Reshaping a minibinder against Campylobacter Cas1

The surface this binder covers on the type II CRISPR-associated endonuclease Cas1 from Campylobacter is mostly helical, with loops also contributing. It mixes aromatic and aliphatic side chains with charged groups and exposed backbone.

Target sequence: MFDESFRTILFVNPARLSLKNSNLFVQRDGFDDVSLPLNDIAYIILESPCITLSSALLSKLASSKTILLTCDDSHIINGIFNPYLTHFEVNKIIKLQVSQGDAQKSILWQRIIKSKISNQAKFISLFDDKISENLMILQKRVKLSDSQNCEANAAAIYFKALFGKDFTRDDLCFINSALNYVYSIIRACLVRDIVSSGLLPNFGLWHDSVYNQFNLADDLMEPFRIYADRLIYSMMNDSKDIFLDTRDKQIMIGILDTKVMMGNKSFTLAMASRVCVQSYKHAILSGENSLDLPEFV

Starting minibinder, 79 residues long: MERIVVRNDEDIVRAFRAIRRLAEQGEITVEVREGDRLILIVRSPLETVEIILDPGVDPVDFYSMARYAQRLQREQRRQ

Here is the predicted structure of the unmutated complex.
Amino acid sequence: MFDESFRTILFVNPARLSLKNSNLFVQRDGFDDVSLPLNDIAYIILESPCITLSSALLSKLASSKTILLTCDDSHIINGIFNPYLTHFEVNKIIKLQVSQGDAQKSILWQRIIKSKISNQAKFISLFDDKISENLMILQKRVKLSDSQNCEANAAAIYFKALFGKDFTRDDLCFINSALNYVYSIIRACLVRDIVSSGLLPNFGLWHDSVYNQFNLADDLMEPFRIYADRLIYSMMNDSKDIFLDTRDKQIMIGILDTKVMMGNKSFTLAMASRVCVQSYKHAILSGENSLDLPEFV
Amino acid sequence: MERIVVRNDEDIVRAFRAIRRLAEQGEITVEVREGDRLILIVRSPLETVEIILDPGVDPVDFYSMARYAQRLQREQRRQ
């Protein structure tokens, strides 16, 4: 099944992808062939393991703005196709990113975690004022050196309030499958904006696994998770299966168009990601300790 | 019968508060109508609230209200 959105294309079923007249040419058994201008496509997500691509298409993608993403067996974004040569300005930005001081990293991380918990509290306030107040107490207690304890405590309270007393993030259920899927889409959006801004997605503020190529994206994603949580809350019912069907995935990719407030301005999540990443780049270039982060309302 | 037309974030908050208020009044019934407009009808022993989603508002908020009302209804029946 193929989503014909010109901004993001999700391939969940087998397909053969090639280049025809500078367009993405898509052939799928049982469906009419499709030709789409690459200039109209922001993202191509290869969720199906049964996708073939021509070398001509890959060569064209290396010189285009279109981002090609791959998924692992759990349907989590695990790869991005980047051109071999880097922009010269990228070298300057990377030097600043690598040399970023621990003090600024700690301050920016504290802001991110306070924003995450504030968004959780705001969403929960629709359901339960007392739980929302408890989350805000934790939010106010976030310290530069102790933000993980507050985050973990907040997450435990928050998820039980939202999805029920017996819910855990380790459960094999629709909610967790769906959350992981939507989180991977948001992560991919942030990775695109990080790379296009001349930043490396693997040099994070707090997440520092030498094996994780997306440490910075995982850090910046935290205040955005609330929009995924809200979407999945709206989709859940007793009949949902642990396995996500194509209709569910098509709804979930729509997360990129959801409304996000940053300051007093409204953006799509895709644009909010860009604004957030640009503010991080500015913090590195200027040494200022500020970020533009989503504010849930 | 109270009617809430949901056009913005303030209306969303009002709708959630109304659902909670009705559930506090006693056992509720919940009806979802998916026609030209999305309509959520919540009835308590004391009053009825009709929540109507304006076309310009994200349907996610409407279905969140519906899930919340249905959850409250289920919790009442367990007690």
């Amino acid at each position: 099944m193929f989503d014909e959105s010109f901004r993001t294309i999700l391939f969940v079923n087998p397909a053969r992808l090639s280049l025809k007249n500078s367009n993405l040419f898509v052939q799928r058994d049982g469906f009419d062939d499709v030709s789409l201008p690459l200039n109209d496509i922001a993202y191509i997500i290869l969720e199906s393991p049964c996708i073939t691509l021509s070398s001509a298409l890959l060569s064209k993608l290396a010189s285009s703005k279109t981002i090609l993403l791959t998924c692992d067996d759990s349907h989590i974004i695990n790869g991005i196709f980047n051109p071999y040569l880097t922009h010269f300005e990228v070298n300057k930005i990377i030097k600043l990113q690598v040399s970023q001081g621990d003090a600024q990293k700690s301050i920016l991380w504290q802001r991110i975690i306070k924003s995450k918990i504030s968004n959780q509290a705001k969403f929960i306030s629709l359901f339960d004022d007392k739980i929302s107040e408890n989350l805000m107490i934790l939010q106010k207690r976030v310290k530069l050196s102790d933000s993980q304890n507050c985050e973990a405590n907040a997450a435990a309270i928050y998820f039980k309030a939202l999805f029920g007393k017996d819910f855990t993030r380790d459960d094999l259920c629709f909610i967790n499958s769906a959350l992981n899927y939507v989180y991977s889409i948001i992560r991919a959006c942030l990775v695109r904006d990080i790379v296009s801004s001349g930043l490396l997605p693997n040099f994070g503020l707090w997440h520092d696994s030498v094996y994780n190529q997306f440490n910075l994206a995982d850090d910046l994603m935290e205040p955005f998770r609330i929009y995924a949580d809200r979407l999945i809350y709206s989709m859940m019912n007793d009949s949902k299966d642990i396995f996500l069907d194509t209709r569910d995935k098509q709804i979930m990719i729509g997360i990129l168009d959801t409304k996000v407030m940053m300051g007093n301005k409204s953006f799509t999540l895709a644009m909010a990601s860009r604004v957030c990443v640009q503010s991080y780049k500015h913090a590195i270039l200027s040494g200022e300790n500020s970020l533009d982060l989503p504010e849930f309302v | 019968m109270e009617r809430i037309v949901v056009r913005n974030d303030e209306d969303i908050v009002r709708a959630f508060r109304a659902i909670r208020r009705l559930a506090e009044q006693g056992e509720i019934t919940v009806e979802v109508r998916e026609g030209d407009r999305l309509i959520l009808i919540v009835r308590s022993p004391l009053e009825t609230v009709e929540i109507i989603l304006d076309p310009g508002v994200d349907p996610v908020d409407f279905y969140s209200m519906a899930r919340y009302a249905q959850r409250l209804q289920r919790e009442q029946r367990r007690q």

The binder meets this surface with two helices. On the first, Phe16 rests against the target's Leu126 and Phe127, while Arg17 and Arg20 pair with its Asp129. The second runs past the target's Arg230, Tyr233 and Ser234. All structures here are computed, and each effect on binding reflects a model's assessment of the interface rather than a measurement.

The first round puts leucine in place of the binder's Arg17, and the modelled interaction gets much weaker. The arginine forms a salt bridge with the target's Asp129 and a hydrogen bond to the backbone of Ser125. Leucine's side chain can do neither, which may be why the variant cannot be placed reliably on the target. The starting design remains the running best.

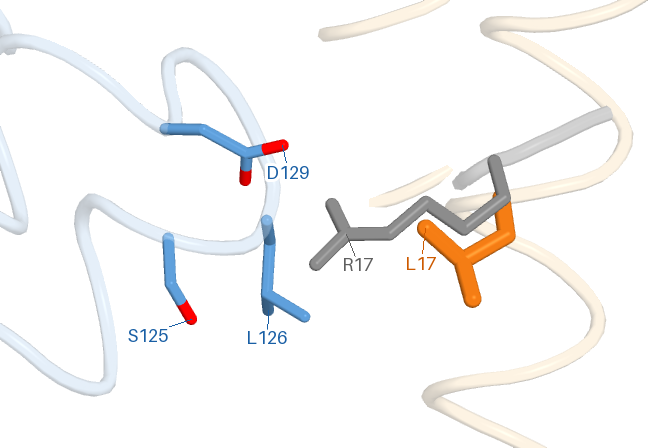
Leucine (orange) in place of Arg17 (gray), with the target's Ser125, Leu126 and Asp129 in blue. In every panel, a dashed line is a polar contact in that particular model; the text counts only contacts that most of the models share.

Next comes phenylalanine in place of Tyr68 on the binder's second helix, and the predicted effect is positive. Both rings lie against the target's Phe127, which the binder's Arg20 now touches as well. The swap removes only the hydroxyl at the ring's tip, so that group may be poorly accommodated here. This variant becomes the running best.

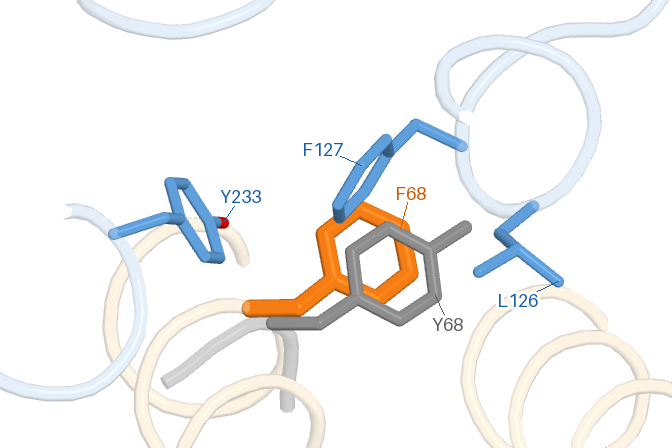
Phenylalanine in place of Tyr68, beside the target's Leu126, Phe127 and Tyr233.

With isoleucine in place of Val6 on its first strand, the design is expected to be a much weaker binder. The valine has no lasting contact with the target, yet the variant has no dependable modelled position. The contacts do not explain this, though an extra methyl group might disturb the binder's own fold. Valine stays.

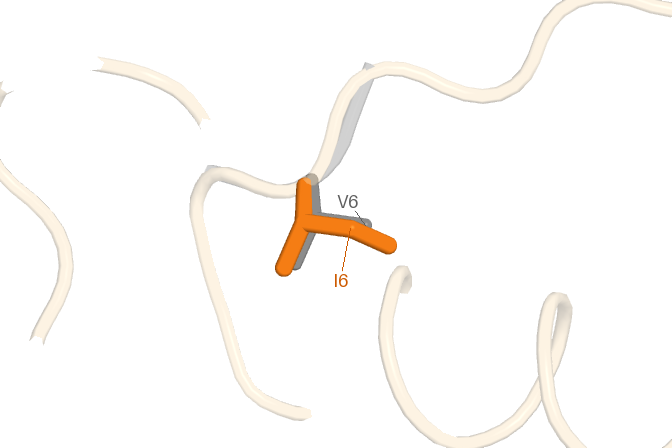
Isoleucine in place of Val6, overlaid on the earlier design's pose, with no target residue close enough to show.

The following round tries tryptophan in place of Asp61 on the second helix, and the modelled interaction gets much stronger. The aspartate makes a salt bridge with the target's Arg230. Tryptophan gives up the charge pairing but still lies against that arginine, and it also reaches the target's Phe123, Leu126 and Phe296. Covering this hydrophobic cluster with a broad ring probably gains more than the salt bridge provides. Trp61 joins Phe68 in the running best.

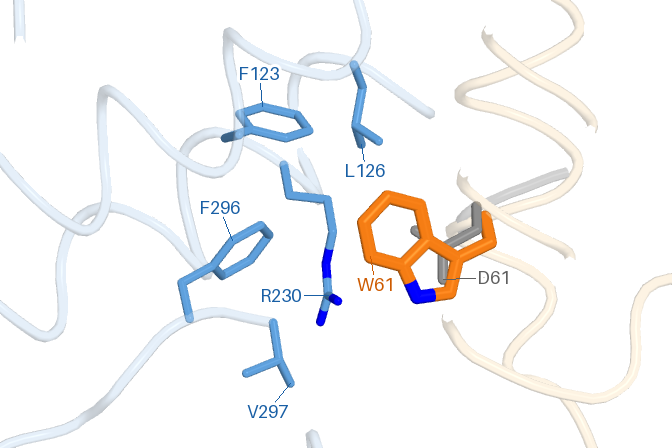
Tryptophan in place of Asp61, among the target's Phe123, Leu126, Arg230, Phe296 and Val297.

Phenylalanine in place of the binder's Ser64, one helical turn along, has a strongly negative predicted effect. Serine sits against the target's Tyr233, and the ring extends to Phe123, Phe127 and Arg230 too. However, the binder's Phe16 loses touch with the target's Phe127, and its Trp61 with the target's Phe123. The new ring seems to compete for space its neighbours already use, and the swap is dropped.

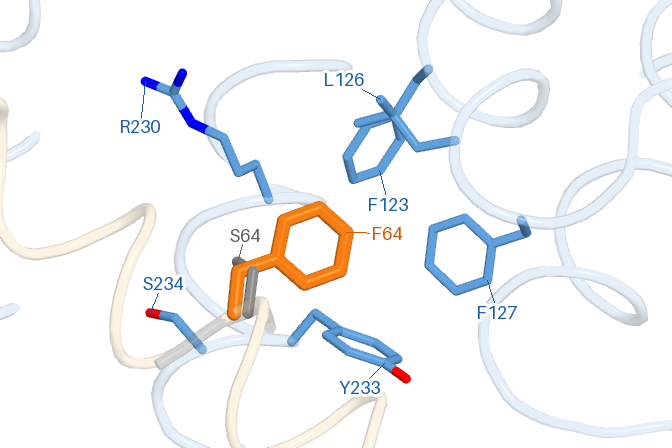
Phenylalanine in place of Ser64, with the target's Phe123, Phe127, Arg230 and Tyr233.

On the first helix, leucine in place of Phe16 makes the modelled interaction much weaker. The phenylalanine nestles against the target's Leu126 and Phe127, whereas the leucine variant finds no convincing placement. Since both side chains are hydrophobic, the ring's size or flat shape is probably what matters. Phe16 is retained.

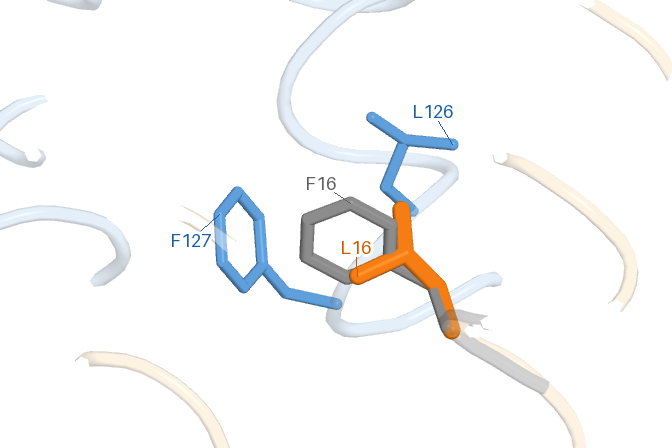
Leucine in place of Phe16, overlaid on the earlier design's pose beside the target's Leu126 and Phe127.

With isoleucine in place of Val60, near the start of the second helix, the design is expected to be a weaker binder. Either side chain touches the target's Arg230 and Leu231, so the contacts show no clear cause. The space may be too snug for an additional carbon. The running best keeps valine.

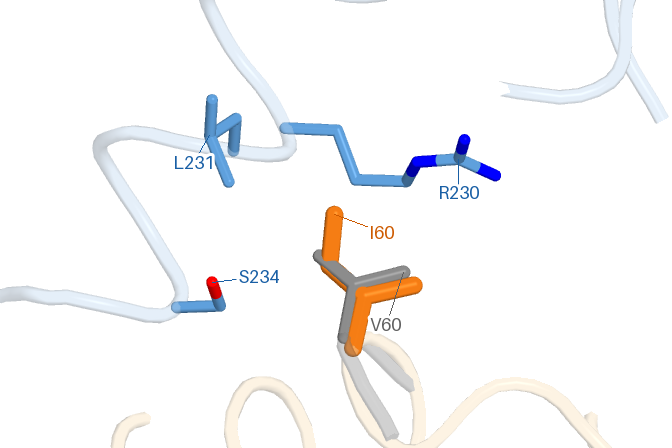
Isoleucine in place of Val60, near the target's Arg230, Leu231 and Ser234.

Another round puts tyrosine in place of Val60, and the predicted effect is strongly negative. Tyrosine stays against the target's Arg230 and adds a hydrogen bond to it, but loses valine's contact with Leu231. A long ring apparently cannot settle where the compact side chain does. The swap is set aside.

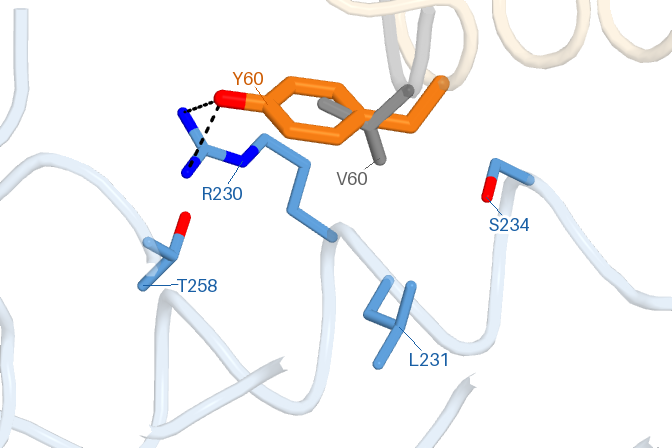
Tyrosine in place of Val60, with the target's Arg230, Leu231, Ser234 and Thr258.

Glutamate in place of Val60 leaves the modelled interaction much weaker than that of the running best. It preserves the contacts with the target's Arg230 and Leu231, adding a salt bridge to the former and a hydrogen bond to the latter's backbone. These gains do not account for the result, but stripping water from a charged group may cost more than the new bonds repay. Val60 is carried forward.

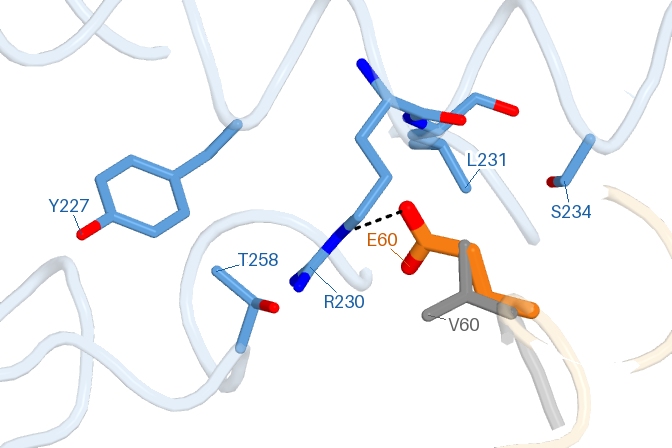
Glutamate in place of Val60, near the target's Tyr227, Arg230, Leu231 and Ser234.

With valine in place of the binder's Ser64, the predicted effect is roughly neutral. Valine maintains the contact with the target's Tyr233 and adds Phe123 and Ser234. Unlike phenylalanine, it seems small enough to fit without displacing its neighbours, but the added contact brings no clear benefit. Serine remains.

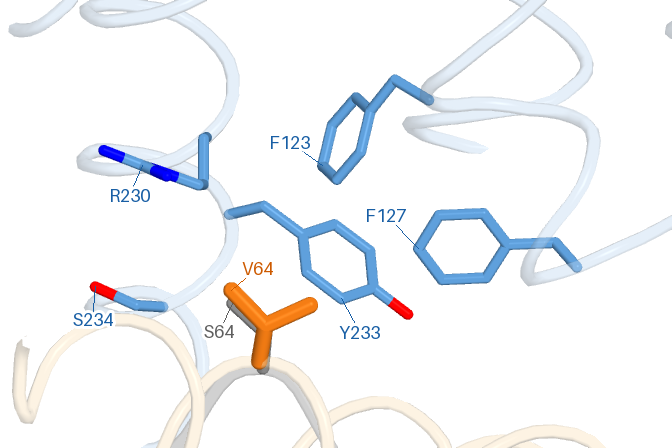
Valine in place of Ser64, with the target's Phe123, Phe127, Tyr233 and Ser234.

Proline in place of Arg74, toward the end of the second helix, leaves the modelled interaction about the same. The arginine only grazes the target's Asp238, and proline has no persistent partner, while the binder's Arg71 gains contact with the target's Met236. Proline usually disrupts helices, so it may be tolerated here because it lies beyond the main contact residues. The running best is unchanged.

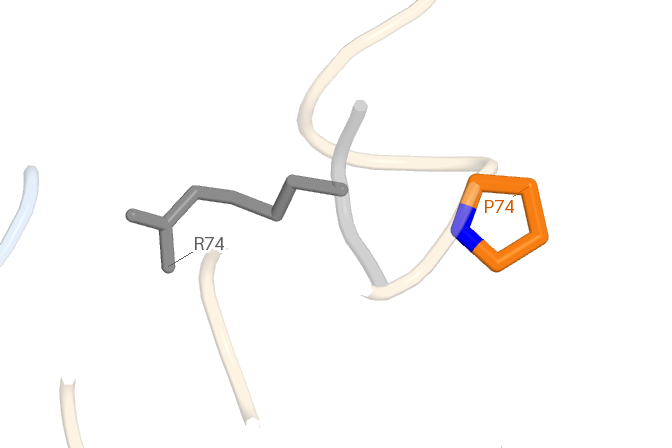
Proline in place of Arg74, with the old binder overlaid on the new pose and no target residue close enough to show.

Given aspartate in place of Ser64, the design is expected to be a much weaker binder. Aspartate still touches the target's Tyr233, forms a salt bridge with Arg230, and meets Ser234, hydrogen bonding to its backbone. The binder's Asp58 also picks up a salt bridge to the target's Arg230. The new bonds alone would suggest a gain, so a plausible cause is the cost of burying charge beside aromatic residues. The swap is not kept.

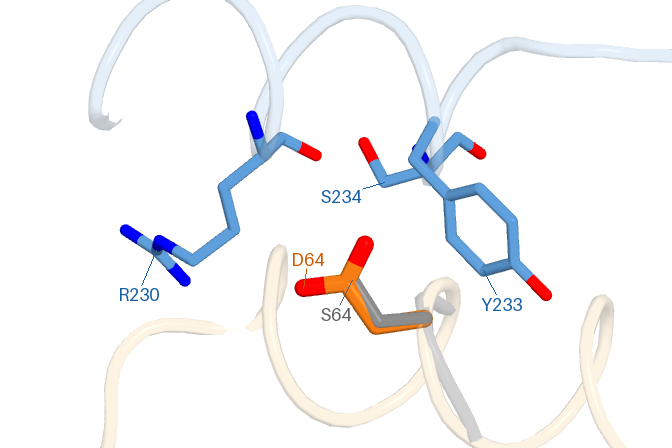
Aspartate in place of Ser64, beside the target's Arg230, Tyr233 and Ser234.

Leucine in place of the binder's Phe68 has little predicted effect. Like the ring, it leans on the target's Phe127, and its backbone forms a hydrogen bond with the target's Tyr233. The binder's Arg20 gains hydrogen bonds to the target backbone at Leu126 and Phe127. An aromatic side chain appears unnecessary here, but without a clear gain Phe68 stays.

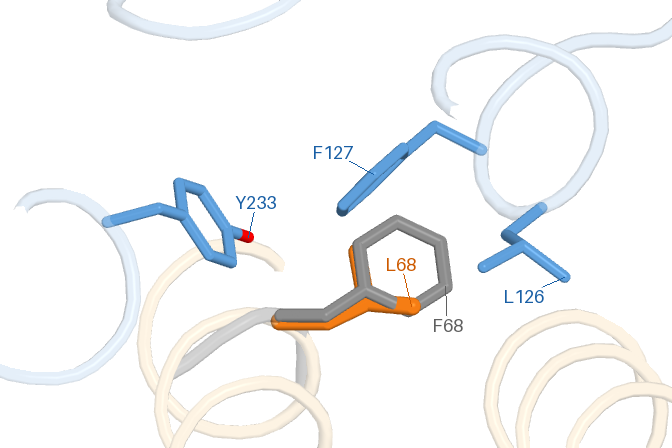
Leucine in place of Phe68, with the target's Leu126, Phe127 and Tyr233.

With serine in place of Phe68, the modelled interaction is again essentially unchanged. Serine also touches the target's Phe127 and uses its backbone to hydrogen bond with Tyr233. That a small polar residue serves about as well suggests the earlier gain comes from removing tyrosine's far-reaching hydroxyl, with no particular need for hydrophobic bulk. The running best keeps phenylalanine.

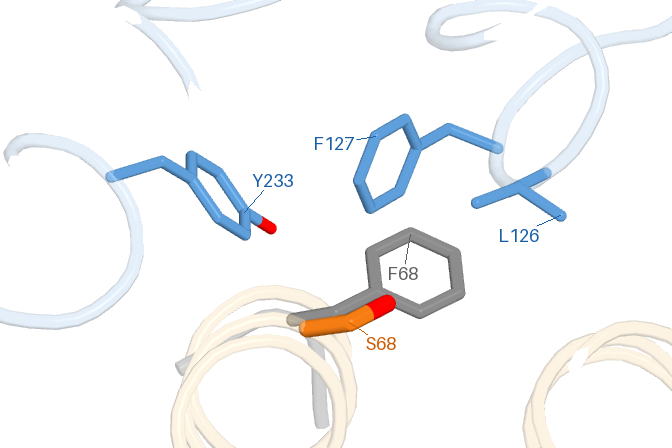
Serine in place of Phe68, near the target's Leu126, Phe127 and Tyr233.

The best design overall carries tryptophan in place of Asp61 and phenylalanine in place of Tyr68. It is expected to be a much stronger binder than the starting design, and its interface is modelled with confidence.

Final sequence: MERIVVRNDEDIVRAFRAIRRLAEQGEITVEVREGDRLILIVRSPLETVEIILDPGVDPVWFYSMARFAQRLQREQRRQ

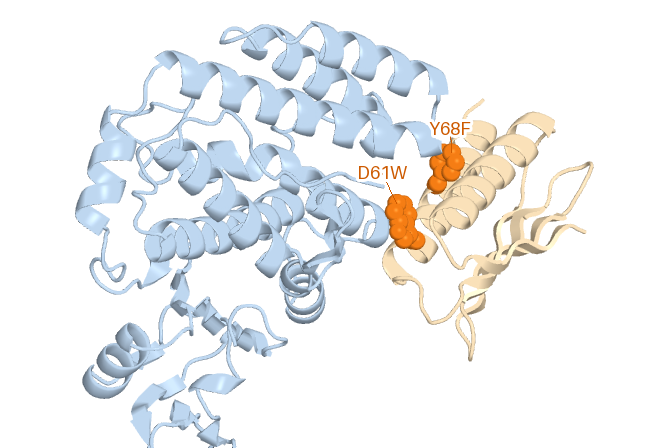
The final complex, with the target in pale blue, the binder in pale orange, and the binder's Trp61 and Phe68 side chains as orange spheres.

Against this target, the predictions favor a large aromatic side chain at binder position 61, where tryptophan covers the target's Phe123, Leu126, Arg230 and Phe296. On the first helix they favor Phe16 against the target's Leu126 and Phe127, and Arg17 paired with its Asp129, with leucine a poor substitute for either. The binder's Asp9, Arg20, Tyr63, Arg67 and Arg71 complete the modelled interface, although no swap tests their importance.

Elsewhere on the binder, the predictions favor compact valine at position 60 and a small, uncharged residue such as serine or valine at 64. Position 68 accepts phenylalanine, leucine or serine, while tyrosine fares worse than phenylalanine. The predictions argue against isoleucine at 6 or 60, and against aromatic or acidic side chains at 60 and 64, even when these offer a new bond to the target's Arg230.